Antibody Fv design against ribosomal protein bL17

The target was bL17, a protein of the large subunit of the bacterial ribosome. The site combined exposed β-strands with neighbouring helices and loops, and mixed charged side chains with small hydrophobic patches.

Target sequence: MKNRKLGRDSAHRKALLRNLSTSLIVHGRIETTEKKAMELRSVADKLVTLAKRGDLHARREAAKIVFNVVADEKTGQTALQKLFDEVGPKYADRNGGYTRVIKTEMRRGDAAPMAIIEFV

Starting Fv: VH: EVQLVESGAEVKKPGASVKVSCKASGYTLTDYGMHWVRQAPGQRLEWMGWIRHLSGATKYSQKFQDRVTITRDTSASTAYMELSSLRSEDTAIYYCARLDYIIIITSGDYSARMKDYWGQGTLVTVSS VL: QSALTQPASVSGSPGQSITISCTGTSSDIGNGGYLSWFQQHPGKAPKLMLYDVSKRPSGVSSRFSGSKSGNTASLTISGLQAEDEADYYCSSIASDYTLVFGGGTKLTVL

Structure prediction before any mutation:
């Protein structure tokens, strides 16, 4: 299915998924709504697959998703560099299933169901 | 509700080993890491090491890396800390702790939360 | 350096405010944001009071606040109460989840 052309909700959702993807790379695990954690799984799989390939095309494709932010302030390593230099090599011998989702406790029913997504 | 229950107090002689257990309930043991922290009488807290959630990879304080082994038995929902070649200065209370730090990202919100759960502590006395 | 430096003791009277300092490096405190404070009563396990310098976990009184300036973090307890008498530890949580604790500060309520 092709996404509908850019509406406000679509652009906002795309920006949130980019932020989630970038933060997952920087931190290795993050918490968000359960629905977004499930959506992020396929995006994360795509990013790891690109990182394992490691060529210039793969870096350009990943850069369309991963924001240009600093992941390690001591070294100046960016999130994109971390994806290709650390995450990709870590999963060289694994084919798919690079993340898992852990449901977390609901706060008193006043918030959406939450989950942690993390690299395995 | 999350609870961490440690094994009972132990008395050991120098040169022996001790293995403290920490039984977790209210969550799946592999979903969160487990830290071990000790405190000798009247002394500061000392981090000994931890076991990472899913993978079970361990990291140890340089001070203890030659003598400490942290393990877990997922079927028993129990983490273990074993300290070998005991000395009198190893007399301390040994805590297991789950120290959750997580970045939270939702629509219009970027934050973090931290939550701690501690065992009751296990007194290990090393004397001749 | 991975050591976090705290005063050995501080004291105050009921109703007053007191501040406990914790000094480290830029990676421990400065831009880190991983600094936490723990309270420990005698014979009890530690309890998290603050994280990320100034954030309170659920259930911690707003009398406990935190700040930082440069490489020094501060825990401030306002409206001092007898039950605040305890040991207080700062700690830093590295990105790989390793912990470093300060030497601890004994708070006495006079």
């Amino acid at each position: 299915m092709k996404n509908r052309k850019l509406g406000r909700d679509s652009a906002h959702r795309k920006a949130l998924l980019r932020n989630l993807s970038t933060s997952l790379i920087v931190h290795g695990r993050i918490e968000t709504t359960e629905k977004k954690a499930m959506e992020l799984r396929s995006v994360a799989d795509k990013l790891v697959t690109l990182a394992k390939r490691g060529d210039l095309h793969a870096r350009r494709e990943a850069a369309k998703i991963v924001f240009n932010v600093v992941a390690d302030e001591k070294t100046g390593q960016t999130a994109l560099q971390k994806l290709f230099d650390e995450v990709g090599p870590k999963y060289a011998d694994r084919n798919g299933g690079y993340t898992r989702v852990i449901k977390t406790e609901m706060r008193r029913g006043d918030a959406a169901p939450m989950a942690i997504i993390e690299f395995v | 509700e999350v609870q961490l229950v440690e094994s009972g107090a132990e008395v050991k002689k120098p040169g022996a080993s001790v293995k403290v257990s920490c039984k977790a309930s209210g969550y799946t043991l592999t979903d969160y890491g487990m830290h071990w922290v000790r405190q000798a009488p009247g002394q500061r807290l000392e981090w000994m090491g931890w076991i990472r959630h899913l993978s079970g990879a361990t990291k140890y304080s340089q001070k203890f890396q030659d003598r400490v082994t942290i393990t877990r038995d997922t079927s028993a929902s129990t983490a273990y800390m074993e300290l070998s070649s005991l000395r009198s200065e190893d007399t301390a209370i040994y805590y297991c702790a789950r120290l959750d730090y997580i970045i939270i990202i939702t629509s219009g919100d970027y934050s973090a939360r931290m939550k701690d759960y501690w065992g009751q502590g296990t007194l290990v006395t090393v004397s001749s | 350096q991975s050591a976090l430096t705290q005063p050995a003791s501080v004291s105050g009277s009921p109703g007053q405010s007191i501040t406990i300092s914790c000094t480290g490096t830029s990676s421990d405190i400065g831009n880190g944001g991983y600094l936490s404070w723990f309270q420990q009563h005698p014979g009890k396990a530690p309890k998290l009071m603050l994280y990320d310098v100034s954030k309170r976990p659920s259930g911690v009184s707003s009398r406990f606040s935190g700040s930082k300036s440069g490489n020094t973090a501060s825990l401030t307890i306002s409206g001092l109460q007898a039950e605040d008498e305890a040991d207080y530890y700062c700690s830093s949580i590295a990105s790989d989840y390793t912990l470093v604790f300060g030497g601890g500060t004994k708070l006495t309520v006079l």

Binding was never measured; every structure and effect described here came from a structure prediction model. Antibody residues carry the prefix H: (heavy) or L: (light) and are numbered sequentially along each chain, while target residues have no prefix.

In the starting model, CDR-H3 ran alongside a target strand, with H:I103 and H:I105 making backbone-to-backbone hydrogen bonds to E31. CDR-H1 and CDR-H2 covered the adjoining surface around R29, R100, I116 and V120. This design was the first running best, and each round mutated the running best of the time.

Round 1. H:D31M + H:H53Y + H:I105Y + H:T106Y was predicted to destabilize the complex severely. H:D31 had formed a salt bridge with R100, H:H53 had hydrogen-bonded to R29 and E118, and H:I105 and H:T106 had rested on L20 and M114, respectively. The variant could not be placed reliably. Losing the charge and crowding CDR-H3 with two tyrosines were both plausible causes.

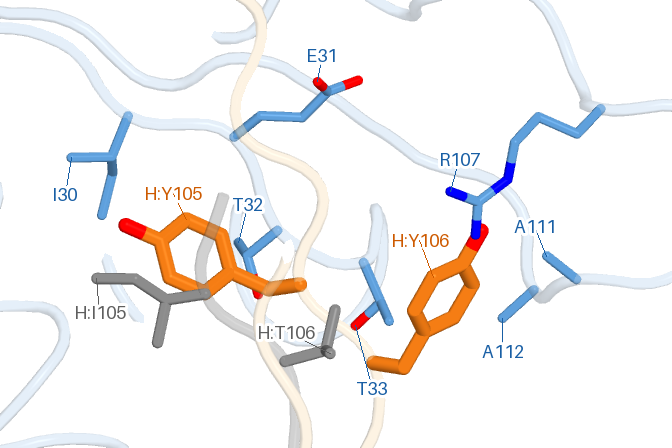
H:I105Y and H:T106Y near I30, E31 and T32, with old side chains in gray, new ones in orange and target residues in blue. These views use one predicted model apiece and draw its polar contacts as dashes; a bond that most other predictions lack is treated as absent in the text.

Round 2. H:Y32N was expected to reduce affinity greatly. This CDR-H1 tyrosine had lain against I116, and its replacement alone left the binding mode uncertain. A short, polar asparagine probably could not cover that hydrophobic side chain as the ring had.

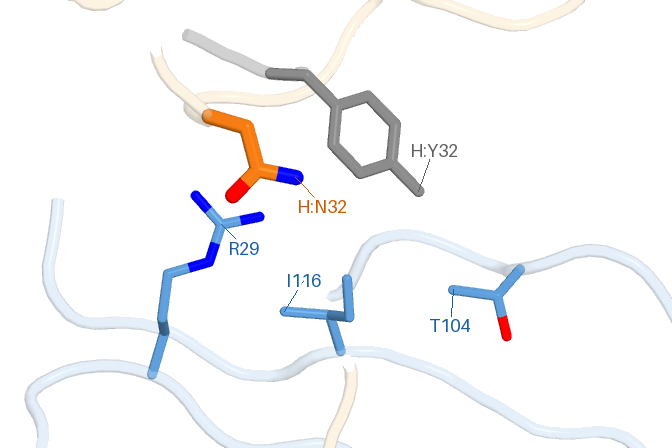
H:Y32N with target residues R29, T104 and I116.

Round 3. H:L54F + H:I105T + H:Y110F + L:S27A came out behind in the prediction. H:F54 kept the contacts with R100 and V120, H:T105 kept the backbone bonds and the L20 contact, and H:F110 settled against S23. L:A27 only grazed K74, like the serine before it, while H:I104 lost its contact with E31. A polar threonine may have suited L20 less well than isoleucine, though it was not tested alone.

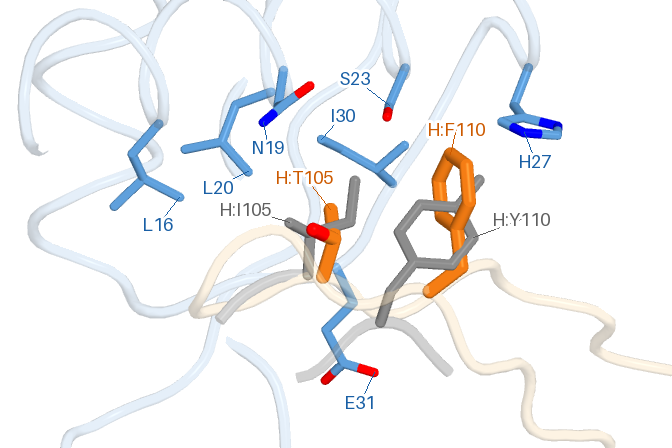
H:I105T and H:Y110F among L20, S23, H27 and E31.

Round 4. H:I104V was predicted to be helpful and gave a new running best. The residue sat between the two strand-pairing positions of CDR-H3 and leaned on E31 both before and after, so its own contacts did not explain the gain. Valine retains the β-branching that favors an extended backbone, and its smaller size may have let the loop fit more comfortably.

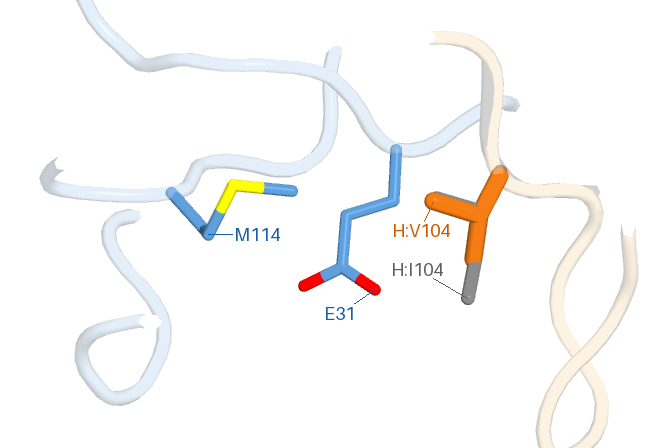
H:I104V beside E31 and M114.

Round 5. For H:I103N + H:R113N, the predicted effect was strongly negative. H:I103 had touched H27 while pairing with the backbone of E31, and H:R113 had formed a salt bridge with the E31 side chain. No dependable arrangement emerged with the asparagines, which offer neither the hydrophobic surface nor the positive charge. Either loss could have loosened CDR-H3.

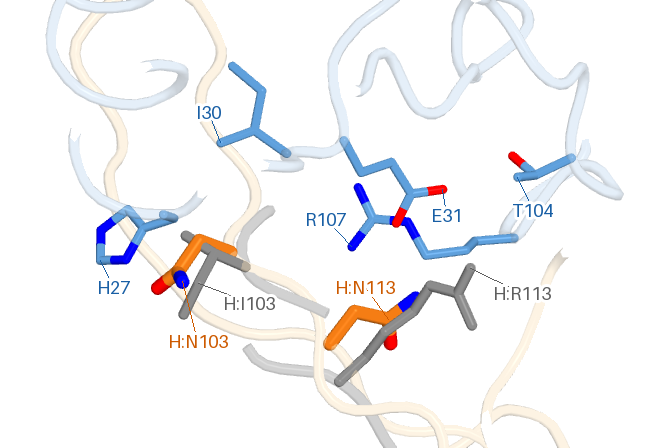
H:I103N and H:R113N with H27, I30 and E31.

Round 6. H:V104E + H:S111T came out far behind in the prediction. H:V104 had contacted E31, whereas H:S111 had no lasting partner, and the model could not dock the variant with confidence. Repulsion between the new glutamate and E31 seemed the likelier cause, although the threonine could also have altered the loop.

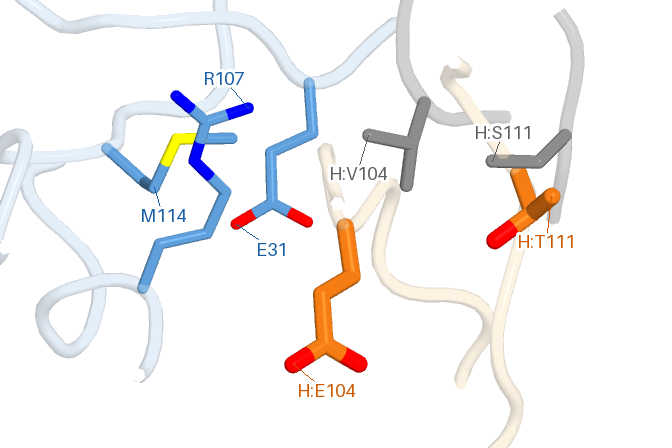
H:V104E and H:S111T with E31, R107 and M114.

Round 7. H:L54V + H:I105T + H:T106K + H:Y110F was predicted to be very harmful. In the running best, H:L54 lay on R100 and V120, H:I105 lay on L20 and I30, H:T106 brushed residues including R107, and H:Y110 hydrogen-bonded to H27. The variant had no trustworthy placement. Reduced hydrophobic cover, a lysine near R107 and the missing tyrosine hydroxyl may each have contributed.

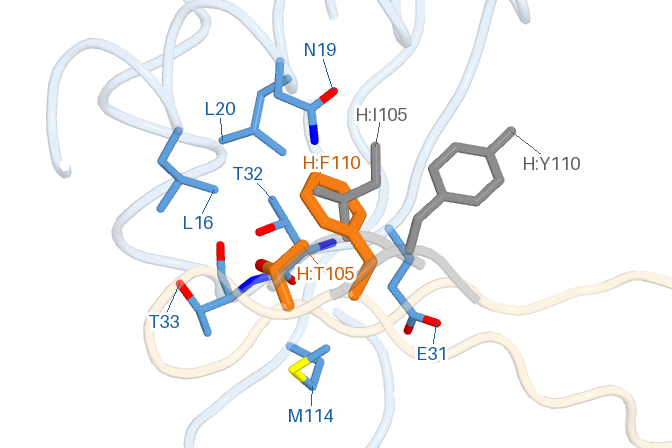
H:I105T and H:Y110F with L16, N19, L20 and E31.

Round 8. H:H53E + H:I102F + H:Y110W + H:R113Q was expected to reduce affinity sharply. H:I102 had nestled among R29, I30, E31 and I116, where a rigid ring might not fit. The other mutations replaced the hydrogen-bond partners of R29, E118 and H27 and removed the charge that paired with E31. The resulting complex was too uncertain to show which change mattered most.

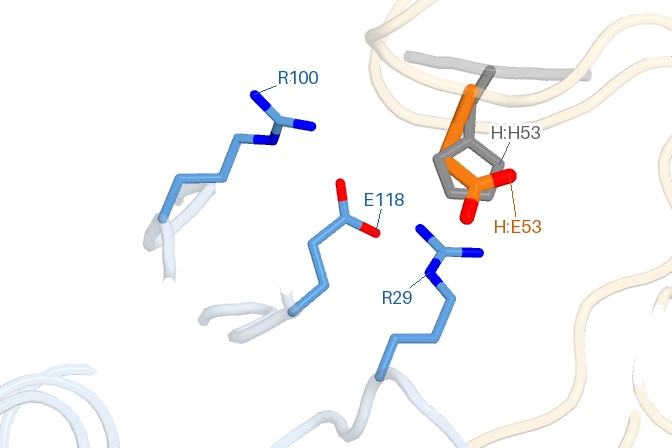
H:H53E near R29, R100 and E118.

Round 9. H:L54F + H:Y110E was predicted to stabilize the complex, and both mutations joined H:I104V in the running best. In CDR-H2, phenylalanine covered R100 and V120 as leucine had. In CDR-H3, the tyrosine's hydrogen bond to H27 gave way to one between glutamate and S23. A carboxylate is a good acceptor for a serine hydroxyl and may have suited this polar side of the helix.

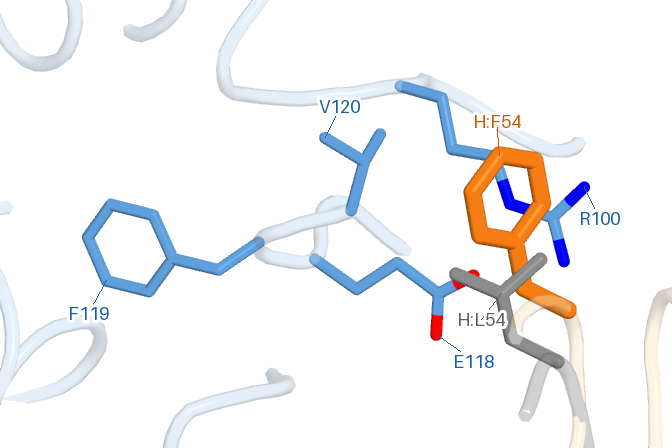
H:L54F with R100, E118, F119 and V120.

Round 10. The predicted effect of H:V104R was negative. Arginine kept the contact with E31, reached M114 and formed salt bridges with E31 and E105. Elsewhere, however, the hydrogen bonds from H:T30 to R100 and from H:E110 to S23 disappeared, H:T106 left M114, and H:R52 came close to the like charge of K90. Accommodating the long side chain apparently cost more across the interface than its salt bridges returned.

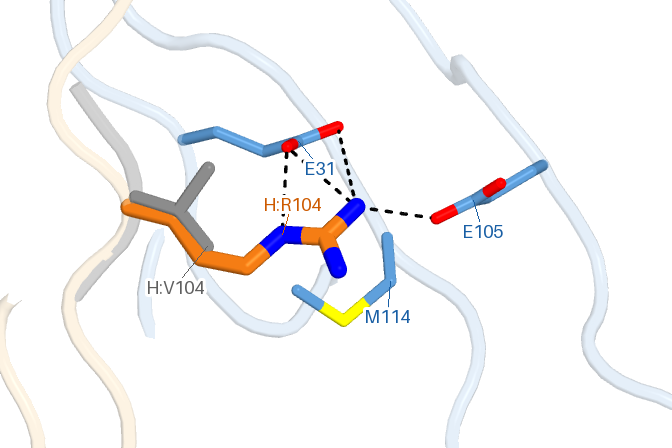
H:V104R with E31, E105 and M114.

Round 11. The reversion H:F54L was predicted to be harmless, with no real gain either, so the running best kept phenylalanine. Both side chains rested on R100 and V120. Their equivalence suggested that H:Y110E had supplied the improvement in round 9.

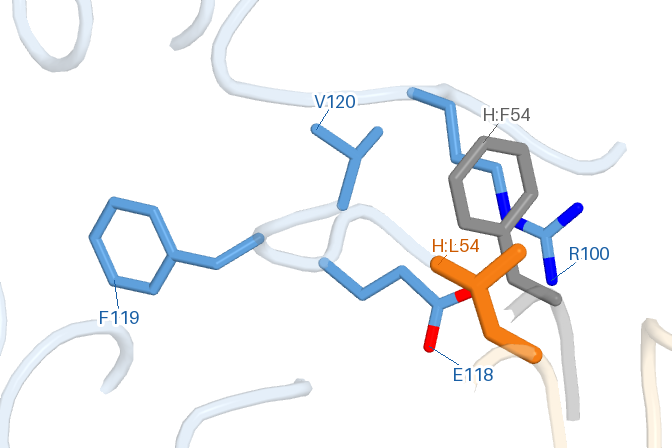
H:F54L next to R100 and V120.

Round 12. H:Y32F + H:I102W + H:E110D + L:Y97G was predicted to destabilize the complex greatly. The Fv adopted a different pose, in which H:W102 lay along K103, T104, E105 and M106, away from the isoleucine's niche at R29, I30, E31 and I116. H:F32 and H:D110 lacked the earlier contacts with I116 and S23, and L:G97, at a previously unengaged position, merely skimmed M106 and R107. Tryptophan may have been too large for the original niche, but its effect was not isolated.

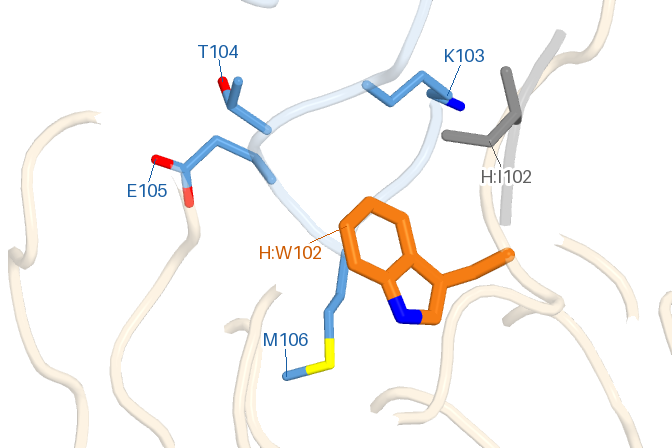
H:I102W with K103, T104, E105 and M106.

Round 13. H:I103M + H:T106L fell far behind the running best in the prediction. H:I103 had contacted H27 and the E31 backbone, and H:T106 had touched M114; afterwards no convincing pose was found. Both mutations removed β-branched residues, which may have weakened the extended shape of CDR-H3 despite the hydrophobic replacements.

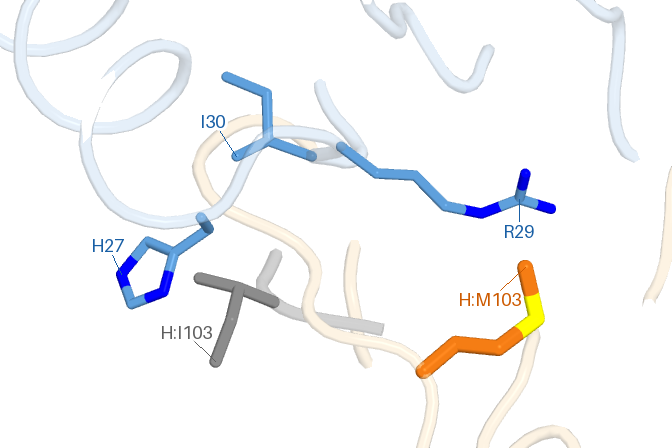
H:I103M near H27, R29 and I30.

Round 14. H:A57E was expected to enhance affinity and was carried forward. Neither alanine nor glutamate at this CDR-H2 position touched the target consistently, and the only new feature was an approach of H:R52 to the like-charged K90. The contacts therefore did not account for the result. One possibility was that an acid near these basic residues improved the local charge balance.

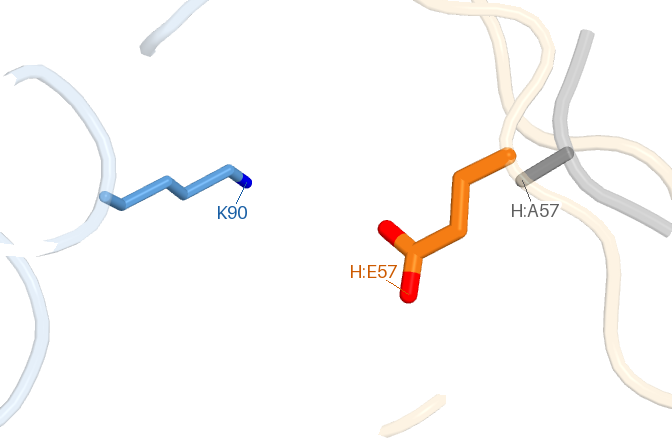
H:A57E and target residue K90.

Round 15. L:N31G came out level in the prediction and was not retained. The CDR-L1 asparagine had made only glancing contact with E73, and glycine made no consistent contact at all. This edge of the interface appeared to contribute little.

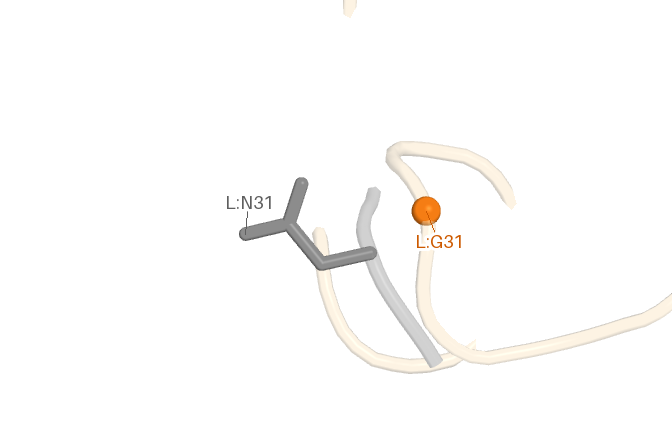
L:N31G, with no target residue close enough to be drawn.

Round 16. H:G33A + H:R52K + H:H53A + H:I105V came out ahead in the prediction and became the running best. H:V105 preserved the backbone bonds to E31 and T32 and the packing against L20 and I30. H:A33 stayed clear of the target, as glycine had, and H:K52 remained near K90. H:A53 gave up the histidine's hydrogen bonds to R29 and E118, and H:T106 lost its packing against M114. Meanwhile, H:E57 gained a salt bridge with K90 and L:Y97 a hydrogen bond to the H27 backbone. Smaller side chains may have let the Fv settle into these contacts, but no single mutation could be credited.

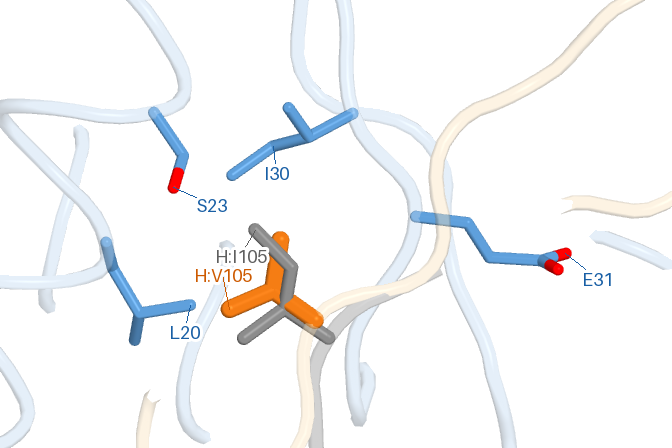
H:I105V among L20, S23, I30 and E31.

Round 17. H:K52Q + H:F54L + H:V105I + H:G108N was predicted to be highly harmful. H:K52 had been close to K90, H:F54 and H:V105 had held their hydrophobic patches, and H:G108 had lightly touched L16 and N19. The variant's position on the target was unresolved. Since H:L54 and H:I105 had been tolerated earlier, suspicion fell on the other two mutations, particularly the loss of a glycine that may have let CDR-H3 turn beside the helix.

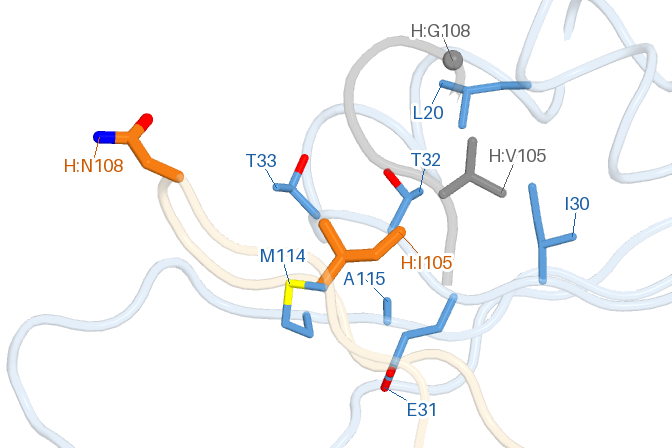
H:V105I and H:G108N with L20, I30, E31 and T32.

The best design overall was that of round 16, which came out far ahead of the start in the prediction. It carried H:G33A + H:R52K + H:H53A + H:L54F + H:A57E + H:I104V + H:I105V + H:Y110E, with the light chain unchanged.

Final Fv: VH: EVQLVESGAEVKKPGASVKVSCKASGYTLTDYAMHWVRQAPGQRLEWMGWIKAFSGETKYSQKFQDRVTITRDTSASTAYMELSSLRSEDTAIYYCARLDYIIVVTSGDESARMKDYWGQGTLVTVSS VL: QSALTQPASVSGSPGQSITISCTGTSSDIGNGGYLSWFQQHPGKAPKLMLYDVSKRPSGVSSRFSGSKSGNTASLTISGLQAEDEADYYCSSIASDYTLVFGGGTKLTVL

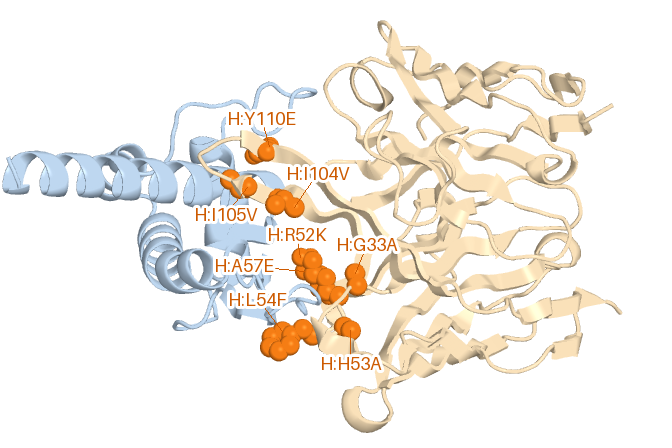
The whole final complex, with the target in pale blue, the binder in pale orange and side chains that differ from the start as orange spheres.

Against this target, the predictions favored a CDR-H3 that paired with the backbone at E31 through a run of β-branched hydrophobic residues. H:I102 met I116, H:I103 met H27, H:V104 met E31, and H:V105 met L20 and I30. The clearest size preference was at H:104, where valine did better than isoleucine or arginine. Beside this core, the favored designs kept an aromatic H:Y32 on I116 and either leucine or phenylalanine at H:54 over R100 and V120.

The predictions also favored complementary polar groups around that core: H:D31 opposite R100, H:R113 opposite E31, H:E57 near K90, and H:E110 hydrogen-bonding to S23 and H27. The evidence was firmer for the two glutamates, because H:D31 and H:R113 were only changed alongside other residues. The side chains of H:H53 and L:N31 appeared dispensable.

The changes most directly disfavored were a small polar residue at H:32 and a long basic one at H:104, even though the latter added salt bridges. On the weaker evidence of combined mutations, the predictions also argued against an acid at H:104, aromatic rings at H:102, threonine or tyrosine at H:105, larger residues at H:106, and replacing H:I103 or H:G108.